Biochemist: The target is a palmitoyl-protein hydrolase from Protostomia.

Target sequence: MAGRVVIDPSAKHTATLIFLHGLGDTGHGWAGAMSSIRSNYIKVICPTAPTQPVTLNAGFRMPSWFDLRSLDEKGPEDVAGIHSARDSVHSLIEDEVKAGIPSNRIILGGFSQGGALALYSAFTYSKPLAGVMALSCWLPLRNEFPGCVTEQNRQLPVLQCHGDCDPLVPYKWGQITTQAIRKFAPQIEFKTYPGVMHSSCDAELADMKRFVQTNLPAQ

Starting minibinder: RRTKEESLRALIRMVRYLKESNDKEAILKRIEEFKETMKNASSEYFADGGILALRLEEFVEEKFK

Computed backbone of the complex, before any changes:
């Protein structure tokens, strides 16, 4: 995709971090933050979602991984769009594997709808991943869980982060998400940031840096 | 053009206003003004603002039920 941002490692490339932006953003939106938390042997890939009409934004076209159809946590989801976006994320992972990076040296991450896509993509991937970071998001297609979780990712490390004042993706959605994931991945770490809205903070960046260092150690 | 930081500040002001006001029509008017200012923003900014306006409208419907 023409809009993706790649930050090359400044040492020998032994790991990759793929980060998925939120609705209406681009690969540039989180690249700086990802650069600040990564280790020097980690390549960062921040793809940009295709531009498409978004139902909840009156059909206006913007970068979006999948359509958003409801403000209700139990409302209709864009099943075909989420599956298609997952296939694109899996293709990015396979490209890194073909280039010589073992799948268990790859972390997925994302914010908002990008976080939802990162969770879904990671749990459904056919090879073991190093971990997933899910920021201010929800578990999409909940009816498919746990059946859709691959054997290879039953031990997947998960860091889920959420501000408790988030007016766009309510904190309750984060609580529902962590509760659902704990049923099949009890090792999940859920971090709450008091007073934080639909955004990030220094404490969240520090937690992500620790998660990355733990799950993608130097070789 | 509005930054993500400017959108968040507008949101904080709107939330404070919603907590303090009991005037449904004034609140709805402010939400429409917010939506109008978001139309000329970047796509990320417009996306957040659009979803936020829908959330605020839901809150108003619940508050004045």
């Amino acid at each position: 995709m023409a809009g993706r941002v790649v930050i090359d490692p400044s040492a020998k490339h032994t790991a990759t971090l793929i980060f998925l932006h939120g609705l209406g953003d681009t690969g540039h939106g989180w690249a700086g933050a990802m650069s600040s938390i990564r280790s020097n042997y980690i390549k960062v890939i921040c793809p940009t979602a295709p531009t498409q009409p978004v139902t909840l934004n009156a059909g206006f076209r913007m970068p979006s991984w999948f359509d958003l159809r409801s403000l209700d946590e139990k409302g209709p989801e864009d099943v075909a769009g989420i599956h298609s976006a997952r296939d694109s994320v899996h293709s990015l992972i396979e490209d890194e594997v073909k280039a010589g990076i073992p799948s268990n040296r790859i972390i997925l991450g994302g914010f908002s709808q990008g976080g939802a896509l990162a969770l879904y993509s990671a749990f459904t991937y056919s090879k073991p991943l190093a971990g997933v970071m899910a920021l201010s998001c929800w578990l999409p297609l909940r009816n498919e869980f746990p059946g859709c979780v691959t054997e290879q990712n039953r031990q997947l490390p998960v860091l889920q982060c959420h501000g408790d004042c988030d007016p766009l993706v309510p904190y309750k959605w984060g609580q529902i998400t962590t509760q659902a994931i704990r049923k099949f991945a009890p090792q999940i770490e859920f971090k709450t940031y008091p007073g934080v809205m639909h955004s990030s903070c220094d404490a969240e960046l520090a937690d992500m840096k620790r998660f990355v260092q733990t799950n993608l150690p130097a070789q | 053009r509005r930054t993500k930081e400017e959108s968040l500040r507008a949101l904080i002001r709107m939330v404070r206003y919603l907590k303090e006001s009991n005037d449904k029509e004034a609140i709805l008017k402010r939400i429409e003004e917010f939506k109008e200012t978001m139309k000329n923003a970047s796509s990320e900014y417009f996306a957040d603002g659009g979803i936020l306006a829908l959330r605020l409208e839901e809150f108003v419907e619940e508050k004045f039920k």

All structures and binding outcomes here are computed predictions, with no experimental measurement behind them.

What does the replacement A47Y do in the binder's third helix?

Structural biologist: It is predicted to be deleterious. A47 nestles against target L23 and M62, and its backbone hydrogen-bonds to target N57. With tyrosine, the binder cannot be placed reliably, perhaps because the ring has no room. The starting design remains the template, the best so far and the basis for further replacements.

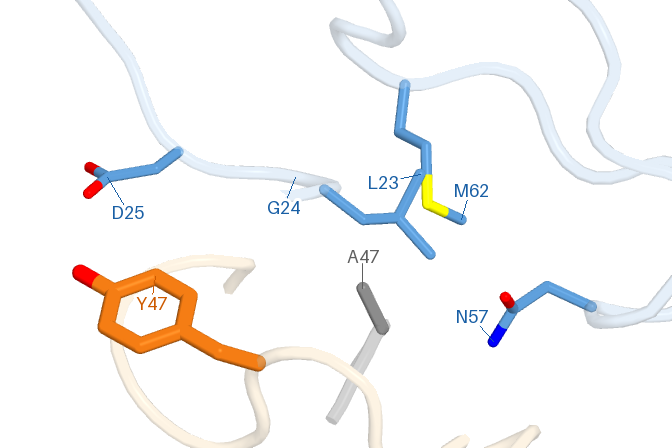
A47Y laid onto the earlier pose near target L23, N57 and M62, with the old side chain gray, the new one orange and target residues blue. Each close-up shows one of several predicted models, with close polar atoms joined by dashes; only those that persist from model to model count as bonds in the text.

Biochemist: What about I51Y with L52Y, further along that helix?

Structural biologist: Predicted affinity is lower than the template's. I51 touches target L56 and L168, while L52 touches target P167 and L168. The design has no dependable pose. Tyrosines may be too bulky for this nonpolar surface, though either replacement could be responsible.

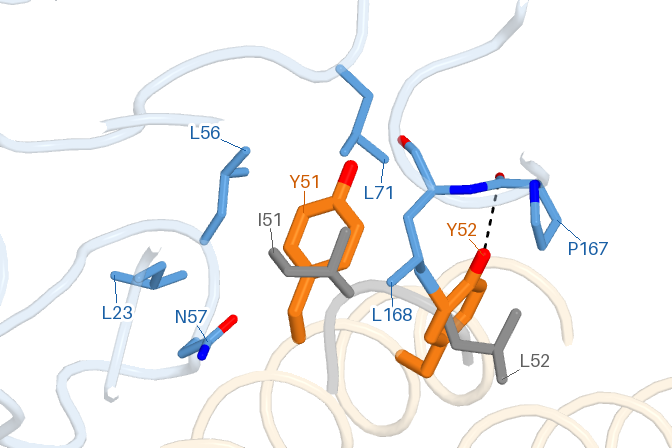
I51Y and L52Y beside target L56, P167 and L168.

Biochemist: And I51N alone?

Structural biologist: The modelled interaction gets weaker. Asparagine is close to isoleucine in size, but its polar amide is probably a poor partner for target L56 and L168. The binder's placement becomes uncertain, so I cannot describe new contacts.

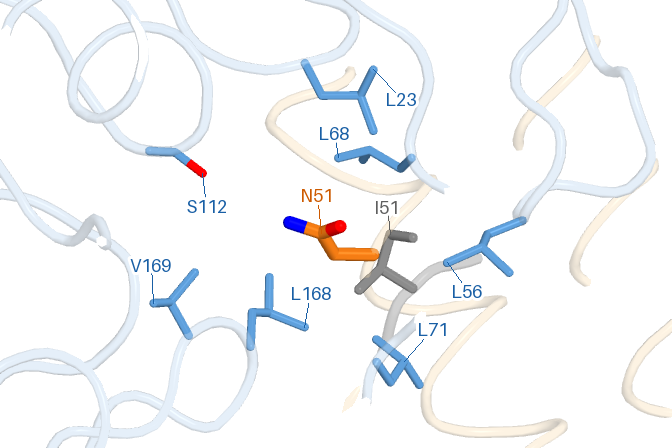
I51N among target L23, L56, L71 and L168.

Biochemist: How does K4H fare in the first helix?

Structural biologist: It is predicted to be neutral. K4 only grazes target F111 and H198, and histidine keeps just the faint contact with F111. There seems little to gain or lose, and the template keeps lysine.

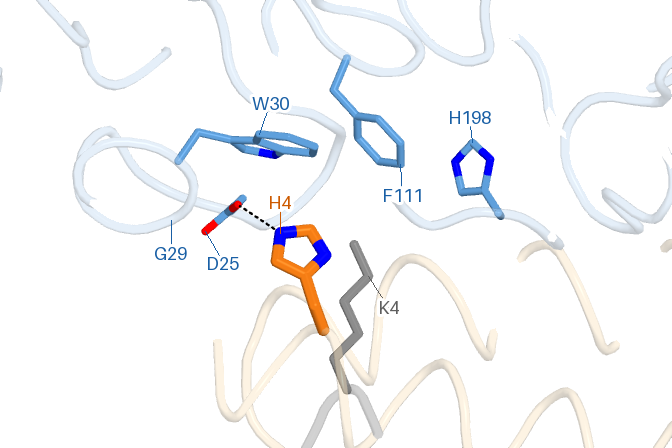
K4H with target W30, F111 and H198.

Biochemist: What happens when S43Y and I51T are combined in the third helix?

Structural biologist: The pair is computed to be unfavorable. In the template, S43 hydrogen-bonds to the backbone of target G24, and I51 lies against target L56 and L168. No trustworthy pose emerges for this design. Threonine may offer those leucines too little nonpolar surface, but its effect cannot be separated from the tyrosine's.

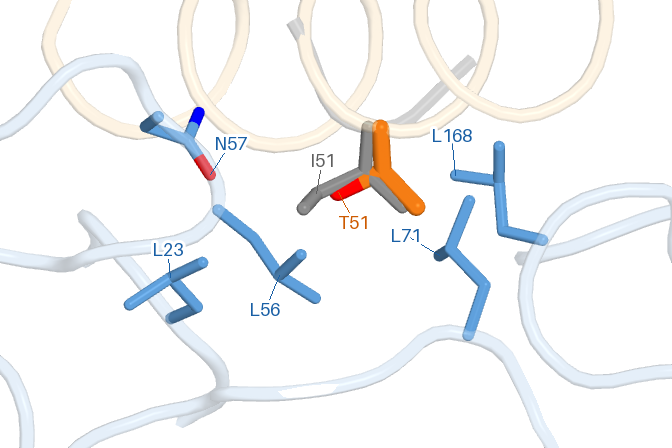
I51T near target L56, L71 and L168.

Biochemist: What about D48Q, in the same helix?

Structural biologist: Predicted affinity is much higher. D48 rests against target L168, and glutamine keeps that contact while also reaching target H198. Its extra length probably bridges the gap, and losing the charge may make it less costly to sit beside a leucine, partly shielded from water. This design becomes the template.

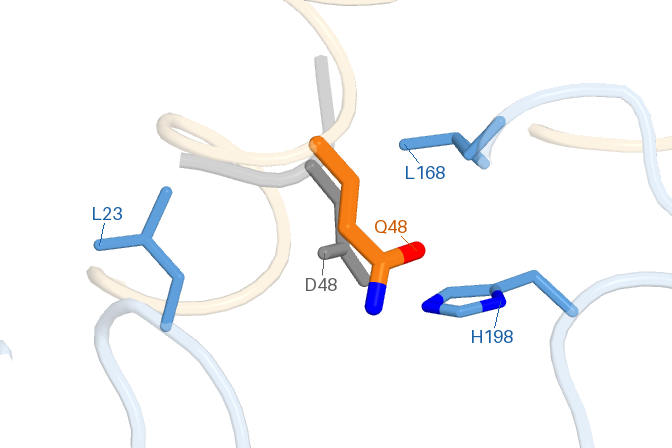
D48Q beside target L23, L168 and H198.

Biochemist: With Q48 in place, what do S43M and E58L do together?

Structural biologist: They are predicted to be beneficial, and both enter the template. M43 gives up serine's hydrogen bond but lies against target G24 and M62, a plausible fit for a flexible, nonpolar side chain. Further along the helix, L58 touches target L71, as glutamate does. Elsewhere, binder L11 gains contact with target M197, and binder L52 loses target L168. This design alone cannot divide the credit.

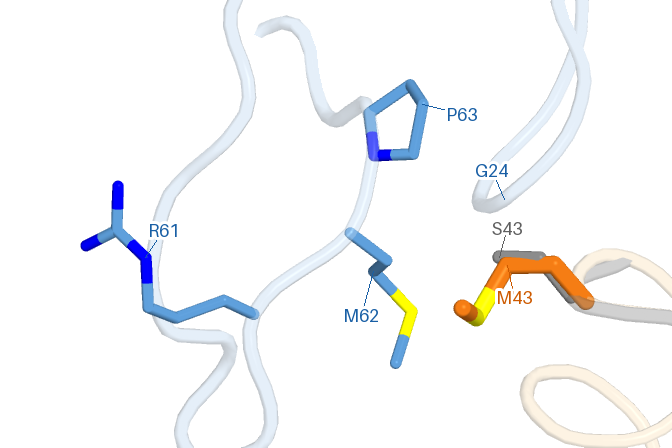
S43M with target G24, R61, M62 and P63.

Biochemist: How does L54F turn out, between those positions?

Structural biologist: It is predicted to be very harmful. L54 sits against target L56 and L71, whereas the phenylalanine design has no reliable placement. Both side chains are hydrophobic, so I suspect the size and rigid shape of the ring. Leucine stays.

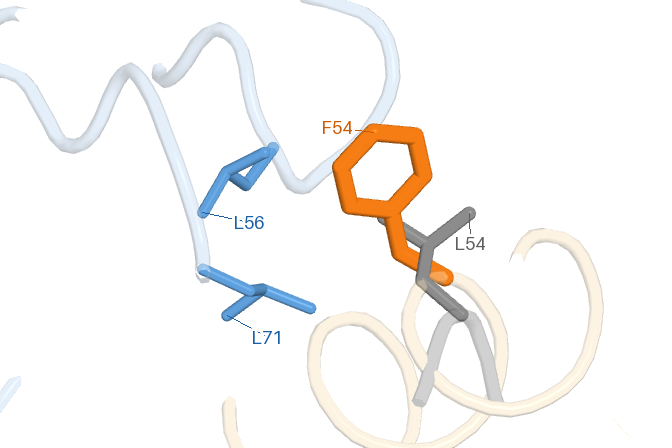
L54F next to target L56 and L71.

Biochemist: And L11W, in the first helix?

Structural biologist: That design has lower predicted affinity. L11 contacts target P167 and M197, while tryptophan retains only P167. The broad indole may fit this spot less well, so a larger side chain need not provide more contact.

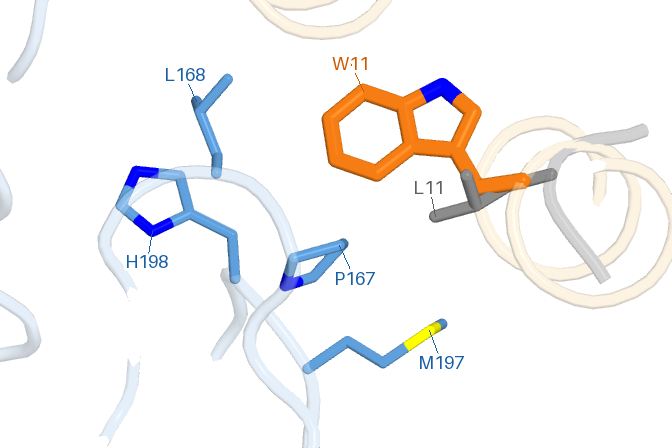
L11W near target P167 and M197.

Biochemist: What comes of A47L together with L52G?

Structural biologist: The modelled interaction gets far weaker, and no convincing pose remains. Leucine may crowd the space alanine occupies against target L23 and M62, as suspected for tyrosine there. Glycine removes the side chain touching target P167 and also tends to destabilize helices. Either replacement, or both, could account for the loss.

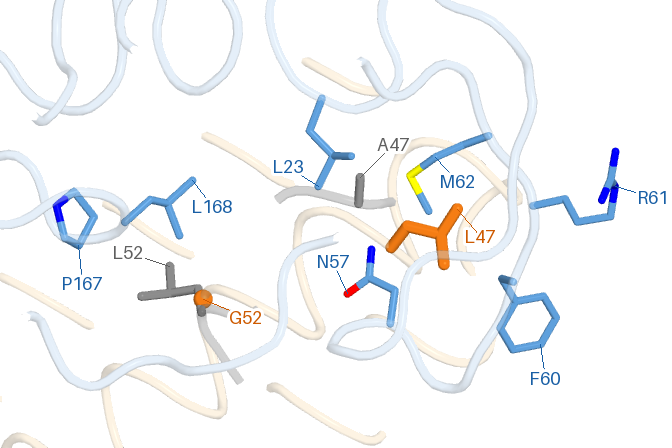
A47L and L52G with target L23, N57, M62 and P167.

Biochemist: How about I12L, in the first helix?

Structural biologist: It is predicted to be harmless, though it brings no gain. I12 leans on target M197, which leucine only brushes, and binder L54 loses its contact with target L71. The interface apparently tolerates these shifts. The template keeps isoleucine.

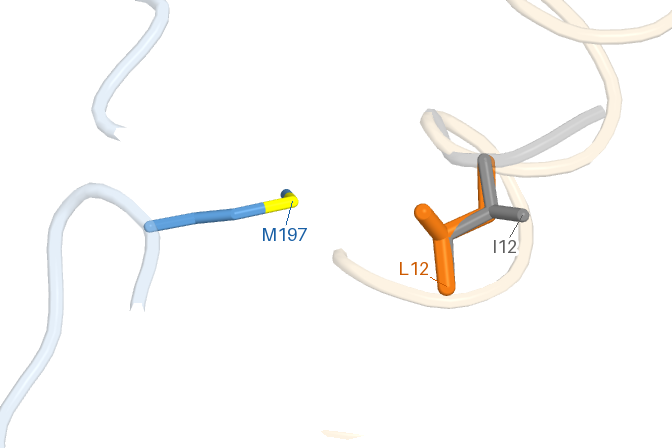
I12L beside target M197.

Biochemist: What does M43Q do?

Structural biologist: This replacement is computed to be unfavorable. Glutamine keeps methionine's contacts with target G24 and M62, adds P63, and hydrogen-bonds to the backbone of target R61. However, binder L11 loses target P167 and M197, and binder I51 loses target L168. Those nonpolar losses elsewhere may outweigh the local gains, and methionine stays.

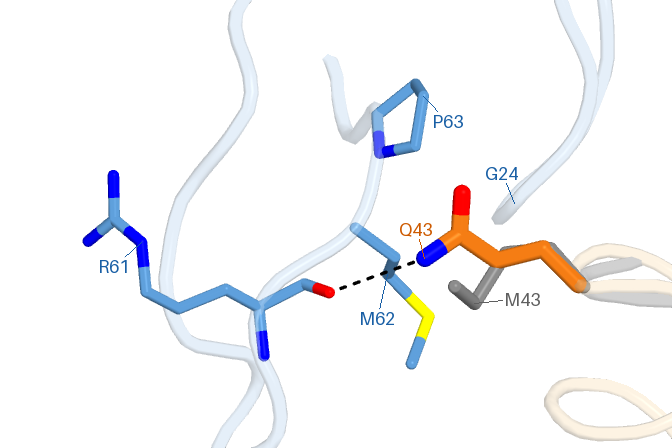
M43Q among target G24, R61, M62 and P63.

Biochemist: And R2L, in the loop at the binder's N terminus?

Structural biologist: It is predicted to be strongly beneficial, and it joins the template. Neither arginine nor leucine has a lasting contact with the target there. Elsewhere, binder V15 gains target P167 and binder L52 regains target L168, while binder L11 loses target P167 and M197 and binder I51 loses target L56. These mixed shifts do not explain so large a gain.

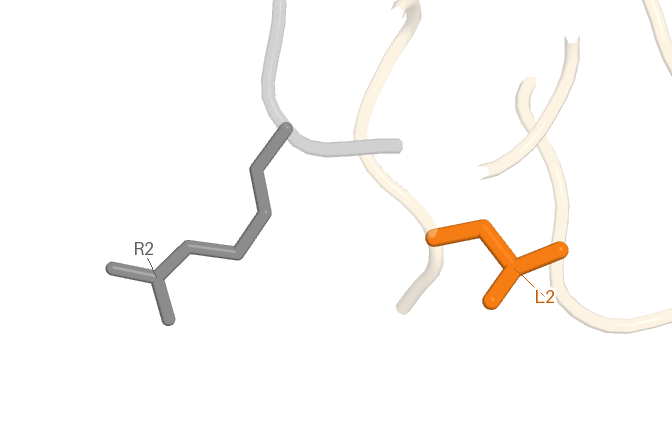
R2L with the old binder laid onto the new pose and no target residue close enough to draw.

Biochemist: What if L58E puts the original glutamate back?

Structural biologist: Predicted affinity is about the same. In this template L58 only skims target L71, and glutamate contacts it more fully. Binder L54 gains target L71 too, while target L168 gains side-chain packing from binder R55 and loses binder I51. This suggests that S43M drives the earlier paired gain, although the templates differ. L58 is retained.

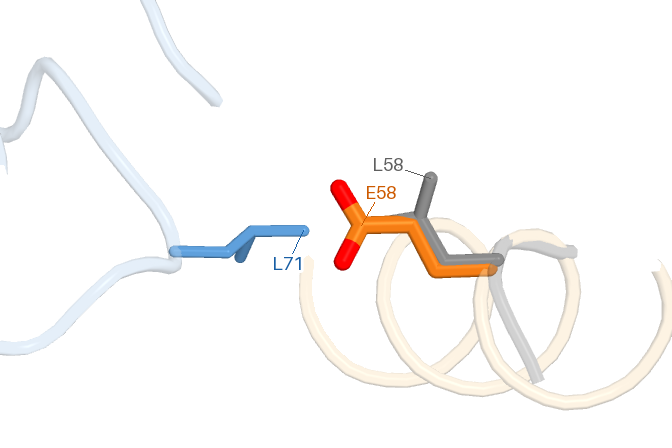
L58E next to target L71.

Biochemist: How does R9K fare, in the first helix?

Structural biologist: It is computed to be neutral. Both side chains are positively charged, and neither engages the target consistently. Binder R55 and L58 settle against target L168 and L71, respectively, and binder I51 loses L168, with no evident net effect. The template is unchanged.

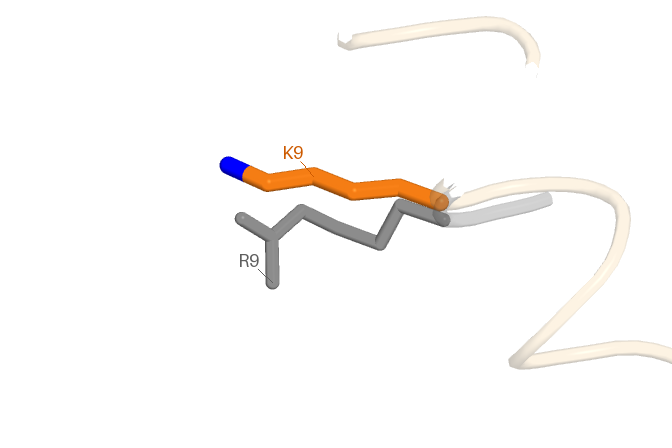
R9K, with no target residue near enough to be shown.

Biochemist: Which design is best overall?

Structural biologist: The one carrying R2L, S43M, D48Q and E58L. Its predicted affinity is far higher than the starting design's, and its interface is modelled with confidence.

Final sequence: RLTKEESLRALIRMVRYLKESNDKEAILKRIEEFKETMKNASMEYFAQGGILALRLELFVEEKFK

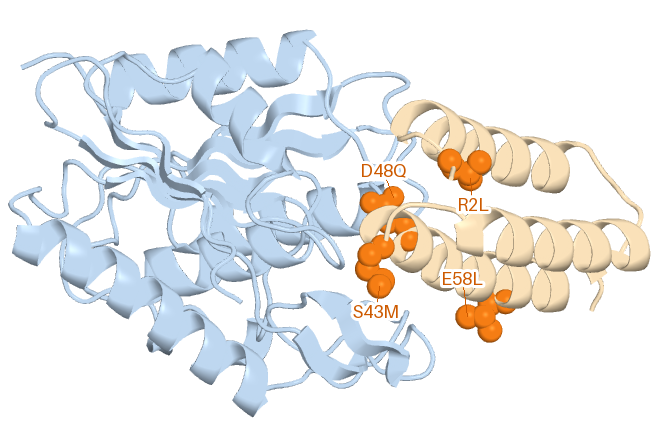
The whole final complex, with the target pale blue, the binder pale orange and side chains that differ from the start as orange spheres.

Biochemist: So what does this target want from a binder?

Structural biologist: The predictions favor a largely nonpolar helix face laid across the target's loops, with the binder's third helix carrying most of the interface. They prefer methionine at 43 against target G24 and M62, a small alanine at 47 against target L23 and M62, and glutamine over aspartate at 48, beside target L168 and H198. Aliphatic I51, L52 and L54 cover target L168, P167 and L56.

Binder F46 meets target F60, binder E44 makes a backbone hydrogen bond with target G24, and binder R55 hydrogen-bonds to the backbones of target L71 and L168, though no replacement tests these positions. From the first helix, I12 and V15 add contacts with target M197 and P167. Leucine is strongly favored over arginine at binder position 2 for unclear reasons, while positions 4, 9, 12 and 58 tolerate the alternatives tried.

The predictions argue against tyrosine at binder position 47, phenylalanine at 54, tryptophan at 11, and polar amides at 43 and 51. Replacing L52 looks risky too, although that evidence comes only from paired replacements. Across the nonpolar patches, they favor small or aliphatic side chains that fit closely over added aromatic bulk.